User: The target is a viral type II toxin-antitoxin system HicA family toxin.

Target sequence: MKTDKAIEKMRRNKRNWTIPKLKVIAARCGISCVSNGSTHHVFRLEGVVEHLSIPFNGKDIHPDYITKFLRLIDKATGEK

Starting nanobody, numbered sequentially along the chain: EVQLVESGGGLVQPGGSLRLSCAASGVTGDIVRTGWFRQAPGKGREFVATHISSDFVERTNYADSVKGRFTISRDNAGNSVYLQMNSLRAEDTAVYYCLFTLIDSGDDETVYDYWGQGTQVTVSS

Here is the predicted structure of the unmutated complex.
């Protein structure tokens, strides 16, 4: 029962998220993550053209990317 | 330890069928994604079919090039995944890899992808 609480927390507060935390949430929602070396992480829903590439170099992820990540989750879980 | 055993590859004429199997053992955690990827000579590994099953997602996805011809399925225990391949074409020639994605149980959750050894599928007249 770990999946709904993290997404709810993320919707309320888009700060202080890290790539490892996003990877776990993505995996539970059927979203794959491919890392392009250490600088980009591509989150993709197989069979769908849309993907999210997050440039990350050891700092907190910008909230705009968290907003986009949540939209990808909504597509993966059948929500809008 | 997680081990994946693939079978079912081979040589087949165009229009033929093959059924690939992949059995997992030693699973310790939640299997959230199973699937098949393929790699043709001189190309990168390509998505073929995935089945996602987690607490709030149940979804099956196919690459456009295989829709209507390939079917992914799982046994009732969930530790085996299959790919039924019908109406095979020369372009389907590749090494096929099964994939299991697990989230490790425990407080330090980590995503692990496990890949099979690959099984060769050759479609040639």
């Amino acid at each position: 029962m770990k999946t709904d609480k993290a997404i709810e927390k993320m919707r309320r507060n888009k700060r202080n998220w890290t790539i490892p935390k996003l990877k776990v949430i993505a995996a539970r929602c059927g979203i794959s993550c491919v890392s392009n070396g250490s600088t980009h992480h591509v989150f993709r829903l197989e069979g769908v053209v849309e993907h999210l590439s997050i440039p990350f170099n050891g700092k907190d992820i910008h909230p705009d990317y968290i907003t986009k990540f949540l939209r990808l989750i909504d597509k993966a879980t059948g929500e809008k | 330890e997680v081990q994946l055993v693939e079978s079912g590859g081979g040589l087949v004429q165009p229009g033929g069928s093959l059924r690939l199997s992949c059995a997992a053992s030693g699973v310790t955690g939640d299997i959230v994604r199973t699937g098949w990827f393929r790699q043709a000579p001189g190309k990168g590994r390509e998505f073929v079919a995935t089945h996602i099953s987690s607490d709030f997602v149940e979804r099956t996805n196919y690459a456009d090039s295989v829709k209507g011809r390939f079917t992914i399925s799982r046994d009732n225990a969930g530790n085996s995944v299959y790919l039924q391949m019908n109406s095979l074409r020369a372009e389907d020639t590749a090494v096929y890899y099964c994939l299991f994605t697990l989230i490790d149980s425990g407080d330090d959750e980590t995503v692990y992808d496990y890949w099979g050894q690959g099984t060769q599928v050759t479609v040639s007249s």

Advisor: Every structure and outcome here is computed, and none is measured.

User: What does I52->S do in the nanobody's CDR2, where the isoleucine rests against target G30?

Advisor: Predicted binding is about the same, so the starting design remains the parent. Serine only grazes G30. Binder R33 picks up target S32, while binder S54 and I103 lose packing against target R28 and V24, respectively. A large side chain seems unnecessary at 52.

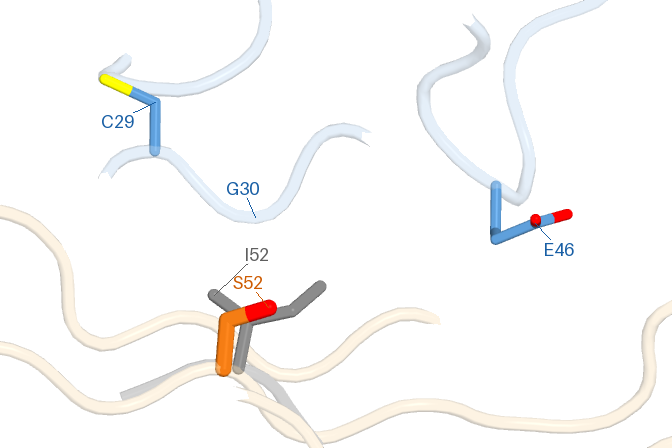
I52->S near target C29, G30 and E46, with the old side chain gray, the new one orange and target residues blue. Each close-up shows one of several predicted models, with close polar atoms joined by dashes; the text goes by what most predictions agree on, which may be fewer bonds.

User: In CDR3, V111 lies against K23, V24 and A27 on a target helix. What about V111->D?

Advisor: The mutant ranks far worse and is dropped. It has no reliable pose to inspect, but burying a charge against nonpolar V24 and A27 is probably costly, even with a lysine nearby.

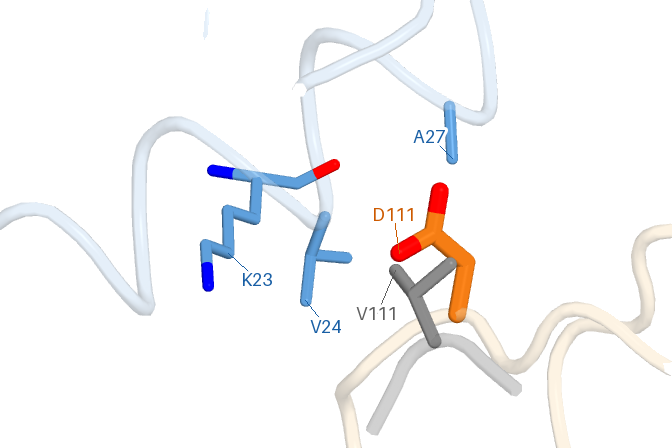
V111->D laid onto the parent's pose, beside target K23, V24 and A27.

User: Suppose V111->N comes with R59->K. The valine covers that same helix, and CDR2's R59 touches target L45 and hydrogen-bonds to the backbone of A76.

Advisor: Predicted binding is much weaker, and the parent stays. The complex cannot be modelled with confidence. Asparagine may suit the nonpolar patch poorly, and lysine may miss arginine's backbone bond, but their effects cannot be separated.

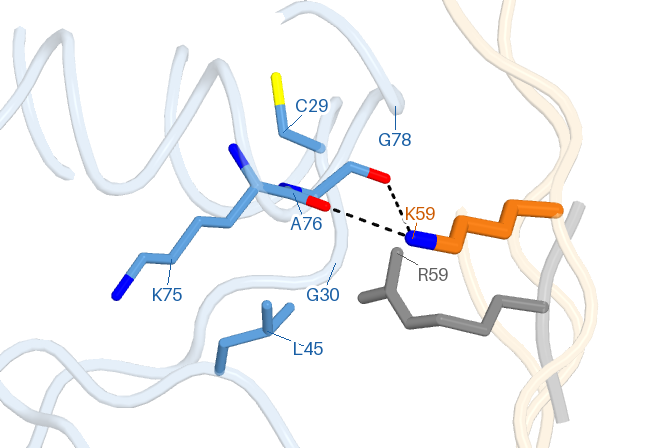
R59->K near target C29, G30, L45, K75 and A76.

User: How do R33->K, F56->L and S105->N fare together? CDR1's R33 forms a salt bridge with target E46, CDR2's F56 contacts target T3, D4 and R28, and CDR3's S105 has no stable partner.

Advisor: This mutant is predicted to bind better and becomes the parent, with all three mutations. K33 keeps the salt bridge and adds a hydrogen bond to the target's G30 backbone. L56 retains T3 and D4, N105 brushes R28, and framework F37 now meets E46. The added bond or a smaller residue at 56 could help, though no single mutation can take the credit.

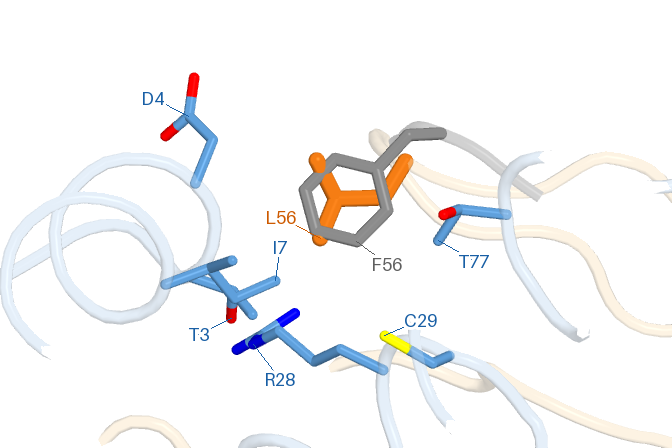
F56->L among target T3, D4, I7, R28, C29 and T77.

User: The binder's D30, in CDR1, only skims target R28. What happens with D30->N?

Advisor: The ranking hardly moves, and the mutation is not kept. N30 has no lasting contact. Binder V111 touches target K23, while binder D55 sits near the like-charged target D4. The charge at 30 appears to matter little in this parent.

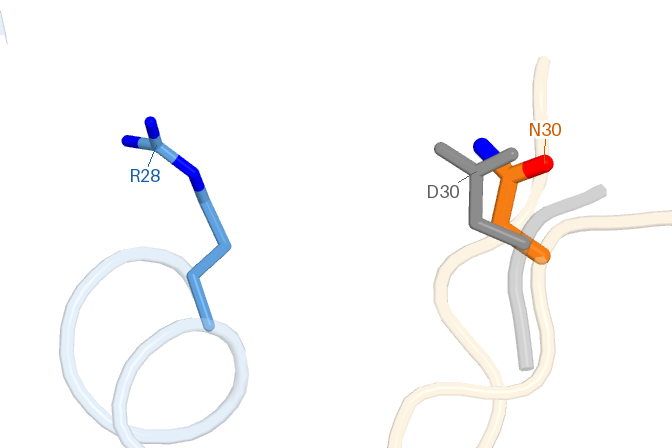
D30->N near target R28.

User: And D30->N together with I52->L, changing both the residue that skims target R28 and the one against target G30?

Advisor: That pair ranks worse, so the parent stands. L52 still touches G30, but binder K33 loses its backbone bond there and F37 leaves target E46. Binder T50 gains a hydrogen bond to E46, and D55 again approaches target D4. Since D30->N alone is neutral, leucine is the likelier cause.

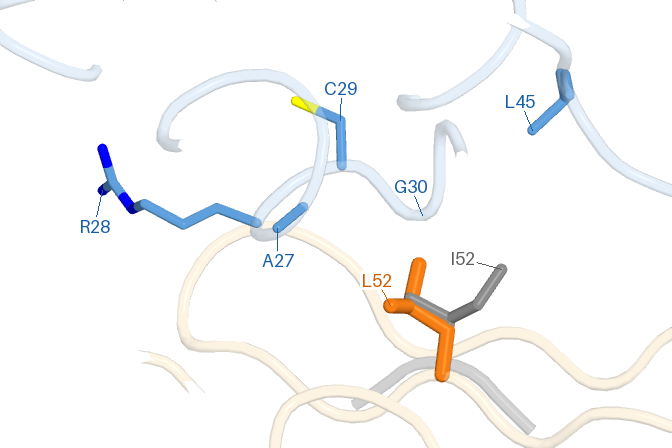
I52->L beside target A27, R28, C29, G30 and L45.

User: Consider L56->H, R59->T and V111->L. In the parent, L56 touches target T3 and D4, R59 bonds to the target's K75 backbone, and V111 contacts V24 and A27.

Advisor: Predicted binding is far weaker, and all three are discarded. No dependable pose emerges. Threonine may be too short for the backbone bond, and histidine or leucine may fit poorly, but the blame cannot be assigned.

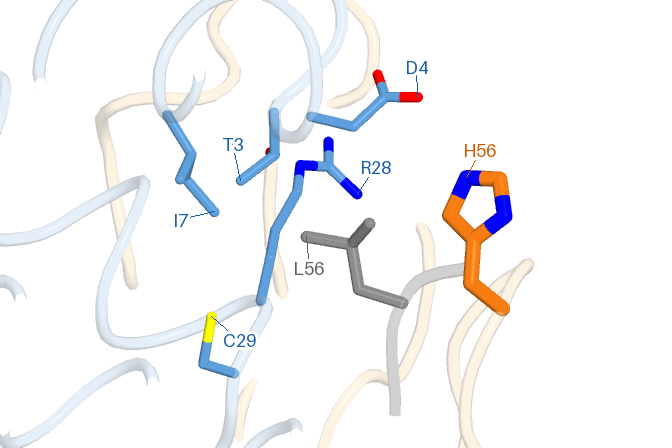
L56->H placed on the parent's pose, near target T3, D4, I7, R28 and C29.

User: What about trimming the isoleucine against target G30 with I52->V?

Advisor: It ranks level with the parent, which is retained. Valine preserves the G30 contact, and binder V111 picks up target K23. Isoleucine's extra carbon seems dispensable.

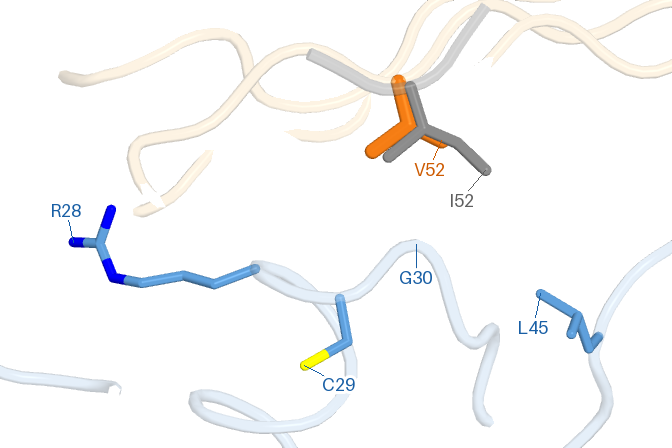
I52->V next to target R28, C29, G30 and L45.

User: What if I52->S is paired with S54->Q? I52 touches target G30, while S54, also in CDR2, nestles against target R28 and hydrogen-bonds to its backbone.

Advisor: The mutant is predicted to bind much worse and is set aside. Its pose is uncertain. I52->S is tolerated in the starting design, so suspicion falls on glutamine, which may be too long to make serine's close backbone bond.

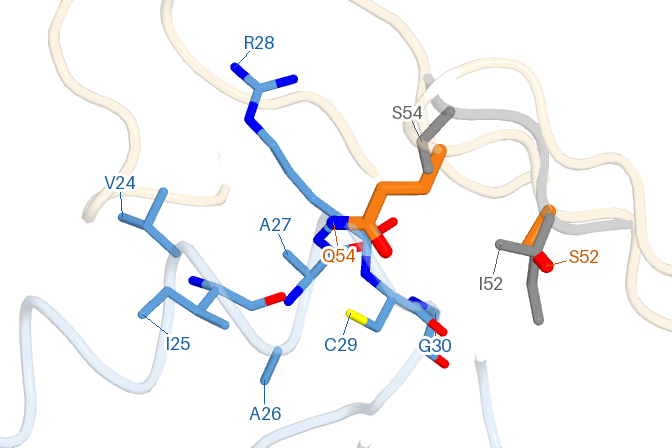
S54->Q and I52->S laid onto the parent's pose, along target V24 through G30.

User: How about I52->V, E58->R and G106->S? I52 contacts target G30, whereas CDR2's E58 and CDR3's G106 make no consistent contact.

Advisor: Predicted binding is essentially unchanged, and none is adopted. V52 stays on G30, and neither R58 nor S106 engages the target. Even a charge reversal seems to count for little away from the interface.

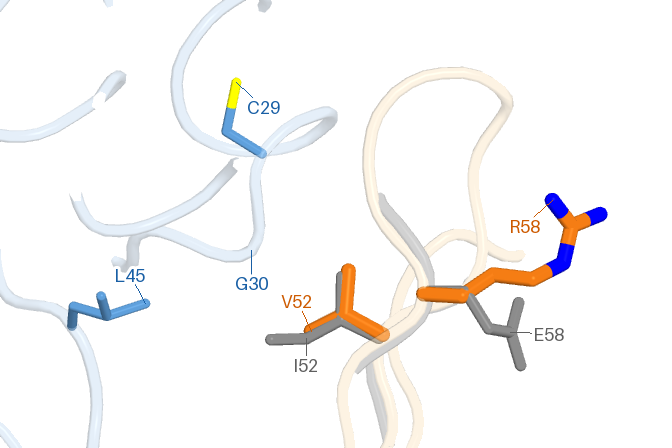
I52->V and E58->R, with target C29, G30 and L45.

User: What does V111->Y do where the valine meets target V24 and A27?

Advisor: It ranks far below the parent and is rejected. Tyrosine keeps only A27, and binder S54 loses its packing against target R28. The ring is probably too bulky to settle against the helix.

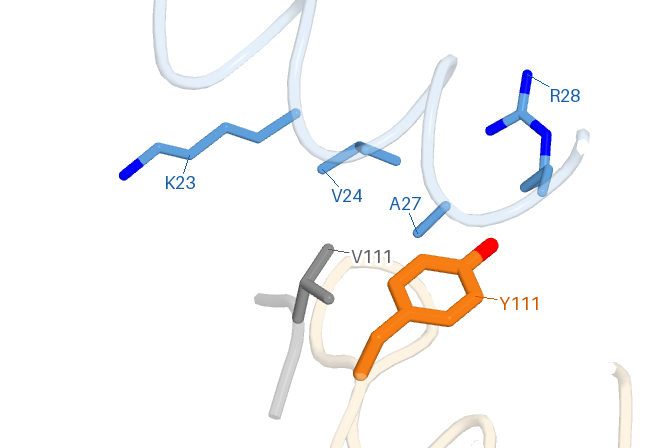
V111->Y beside target K23, V24, A27 and R28.

User: And V111->I, adding a single carbon at that contact with target V24 and A27?

Advisor: Predicted binding is weaker, so valine stays. Isoleucine retains both contacts and also reaches target K23, so the contacts do not explain the loss. The site may be tightly matched to valine's size.

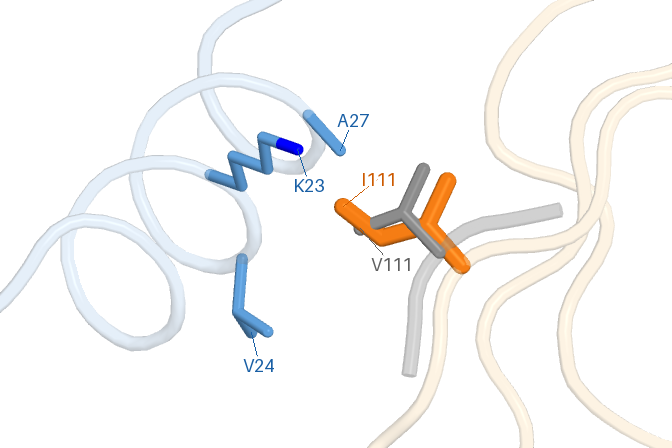
V111->I against target K23, V24 and A27.

User: How does I52->L behave alone, replacing the isoleucine on target G30?

Advisor: This mutant ranks worse and is not carried forward. Leucine keeps G30, but binder K33 again loses its bond to that backbone, and F37 again leaves target E46. With serine and valine tolerated, leucine's branching farther from the backbone may disturb its neighbours.

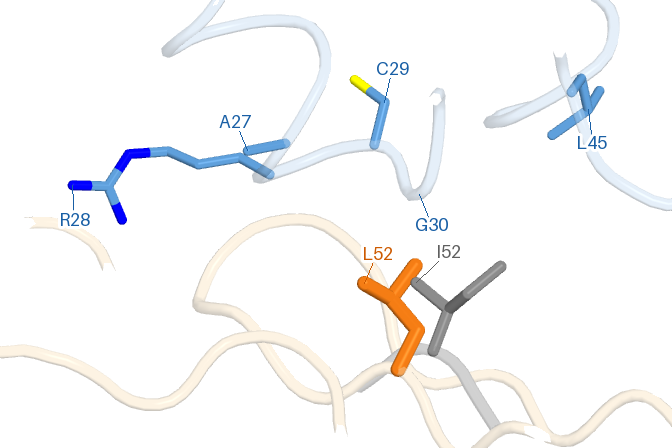
I52->L near target A27, R28, C29, G30 and L45.

User: What comes of S54->Y, given that the serine touches target R28 and bonds to its backbone?

Advisor: Predicted binding is much weaker, and the parent is unchanged. Tyrosine touches target T3, I7, R28, C29 and T77 and hydrogen-bonds to D4, but the R28 backbone bond disappears and the pose shifts. Binder V32 and D55 gain target R28 and M1, respectively, while L56 loses D4 and V57 loses C29 and T77. The ring seems to win its contacts by displacing the rest of the loop.

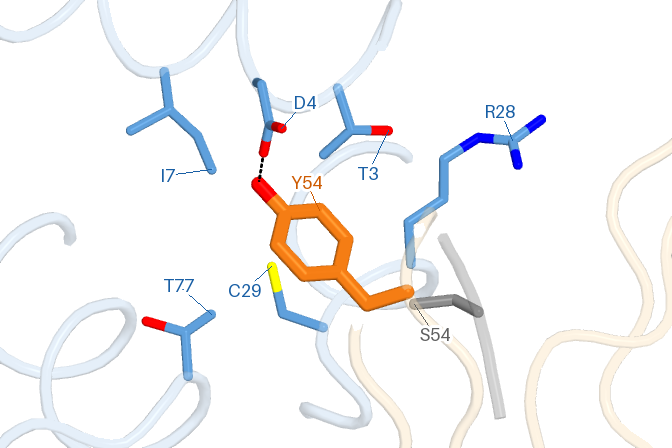
S54->Y among target T3, D4, I7, R28, C29 and T77.

User: Take V32->F, L56->K and V111->I. CDR1's V32 rests on target A27, L56 on target T3 and D4, and V111 on target V24 and A27.

Advisor: The combination ranks far worse and is abandoned. No trustworthy pose is found. V111->I alone costs less, so crowding by phenylalanine or a charge at 56 may add to the damage.

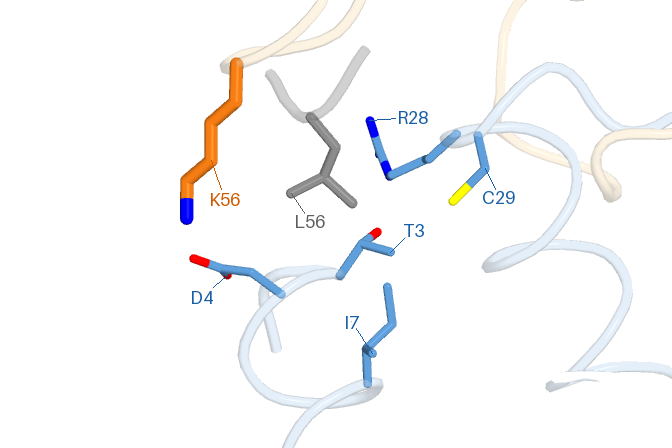
L56->K overlaid on the parent's pose, near target T3, D4, I7, R28 and C29.

User: What about D30->F, L56->V and V111->K? Binder D30 grazes target R28, L56 contacts T3 and D4, and V111 contacts V24 and A27.

Advisor: This mutant is predicted to bind worse, so the parent holds. F30 finds no steady partner, V56 only brushes its target neighbours, and K111 keeps just A27. Binder K33 also loses its bond to target G30. Looser packing at 56 and 111 is a plausible cause, though neither is isolated.

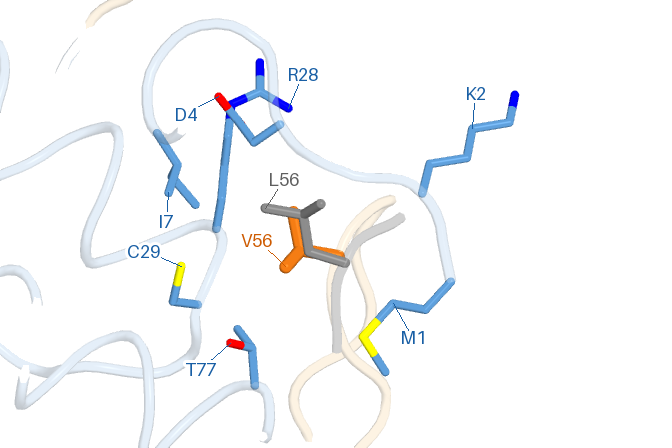
L56->V near target M1, K2, D4, R28, C29 and T77.

User: What happens with I52->V and L56->I, where the old residues touch target G30 and target T3 and D4, respectively?

Advisor: Predicted binding is stronger, and both mutations enter the parent. V52 and I56 keep those contacts, binder D55 gains hydrogen bonds to the side chain and backbone of target T3, and V111 reaches target K23. Because I52->V alone is neutral, I56 probably makes the difference, alone or with V52, perhaps by positioning D55.

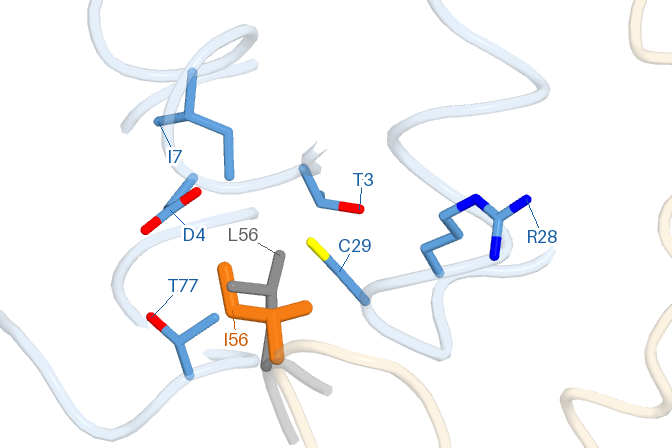
L56->I beside target T3, D4, I7, R28, C29 and T77.

User: CDR2's V57 sits against target C29 and T77. What does V57->L do?

Advisor: The mutant ranks better and becomes the parent. Leucine keeps C29 but gives up T77, so the contacts offer no clear explanation. Its longer nonpolar side chain may fit more snugly against the cysteine.

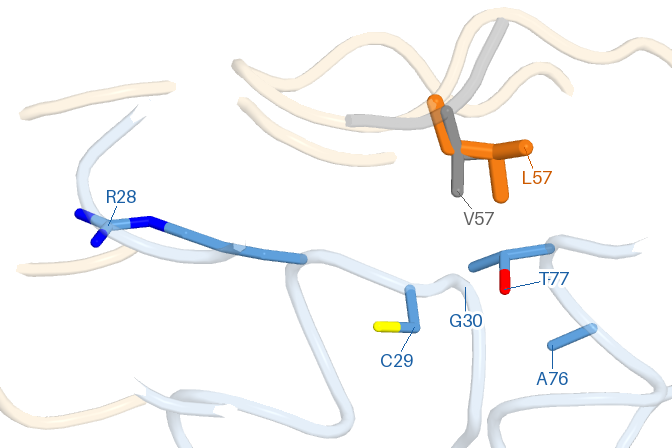
V57->L near target R28, C29, G30, A76 and T77.

User: Which design is best overall, and what does this target want from a binder?

Advisor: The best carries R33->K, I52->V, F56->I, V57->L and S105->N. It ranks far better than the start, with moderate confidence in its predicted interface.

Final sequence: EVQLVESGGGLVQPGGSLRLSCAASGVTGDIVKTGWFRQAPGKGREFVATHVSSDILERTNYADSVKGRFTISRDNAGNSVYLQMNSLRAEDTAVYYCLFTLIDNGDDETVYDYWGQGTQVTVSS

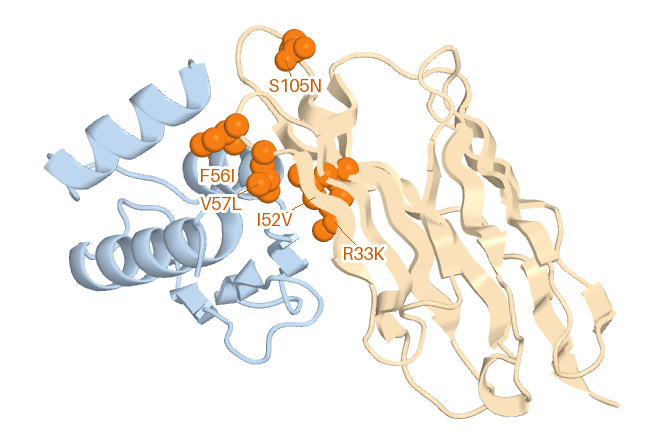
The whole final complex, with the target pale blue, the binder pale orange and side chains that differ from the start as orange spheres.

The predictions favor compact nonpolar residues against the target helix bearing K23, V24 and A27, especially valine at binder 111, with V32 alongside. Target R28 is a hub: binder S54 bonds to its backbone, D30 and E109 form salt bridges with it, and I103 lies against it, although D30's charge appears optional in an earlier parent.

In CDR2, they favor valine or isoleucine at 52 against target G30, isoleucine at 56 by T3 and D4, and leucine at 57 against C29. D55 bonds to target T3, and R59 to the A76 backbone. A positive residue at binder 33 pairs with target E46, which framework F37 and F47 also contact.

The predictions disfavor leucine at 52, long or bulky residues at 54, and charge or added bulk at 111. Above all, they favor side chains that fit without disturbing neighbouring hydrogen bonds, even over ones that touch more of the target.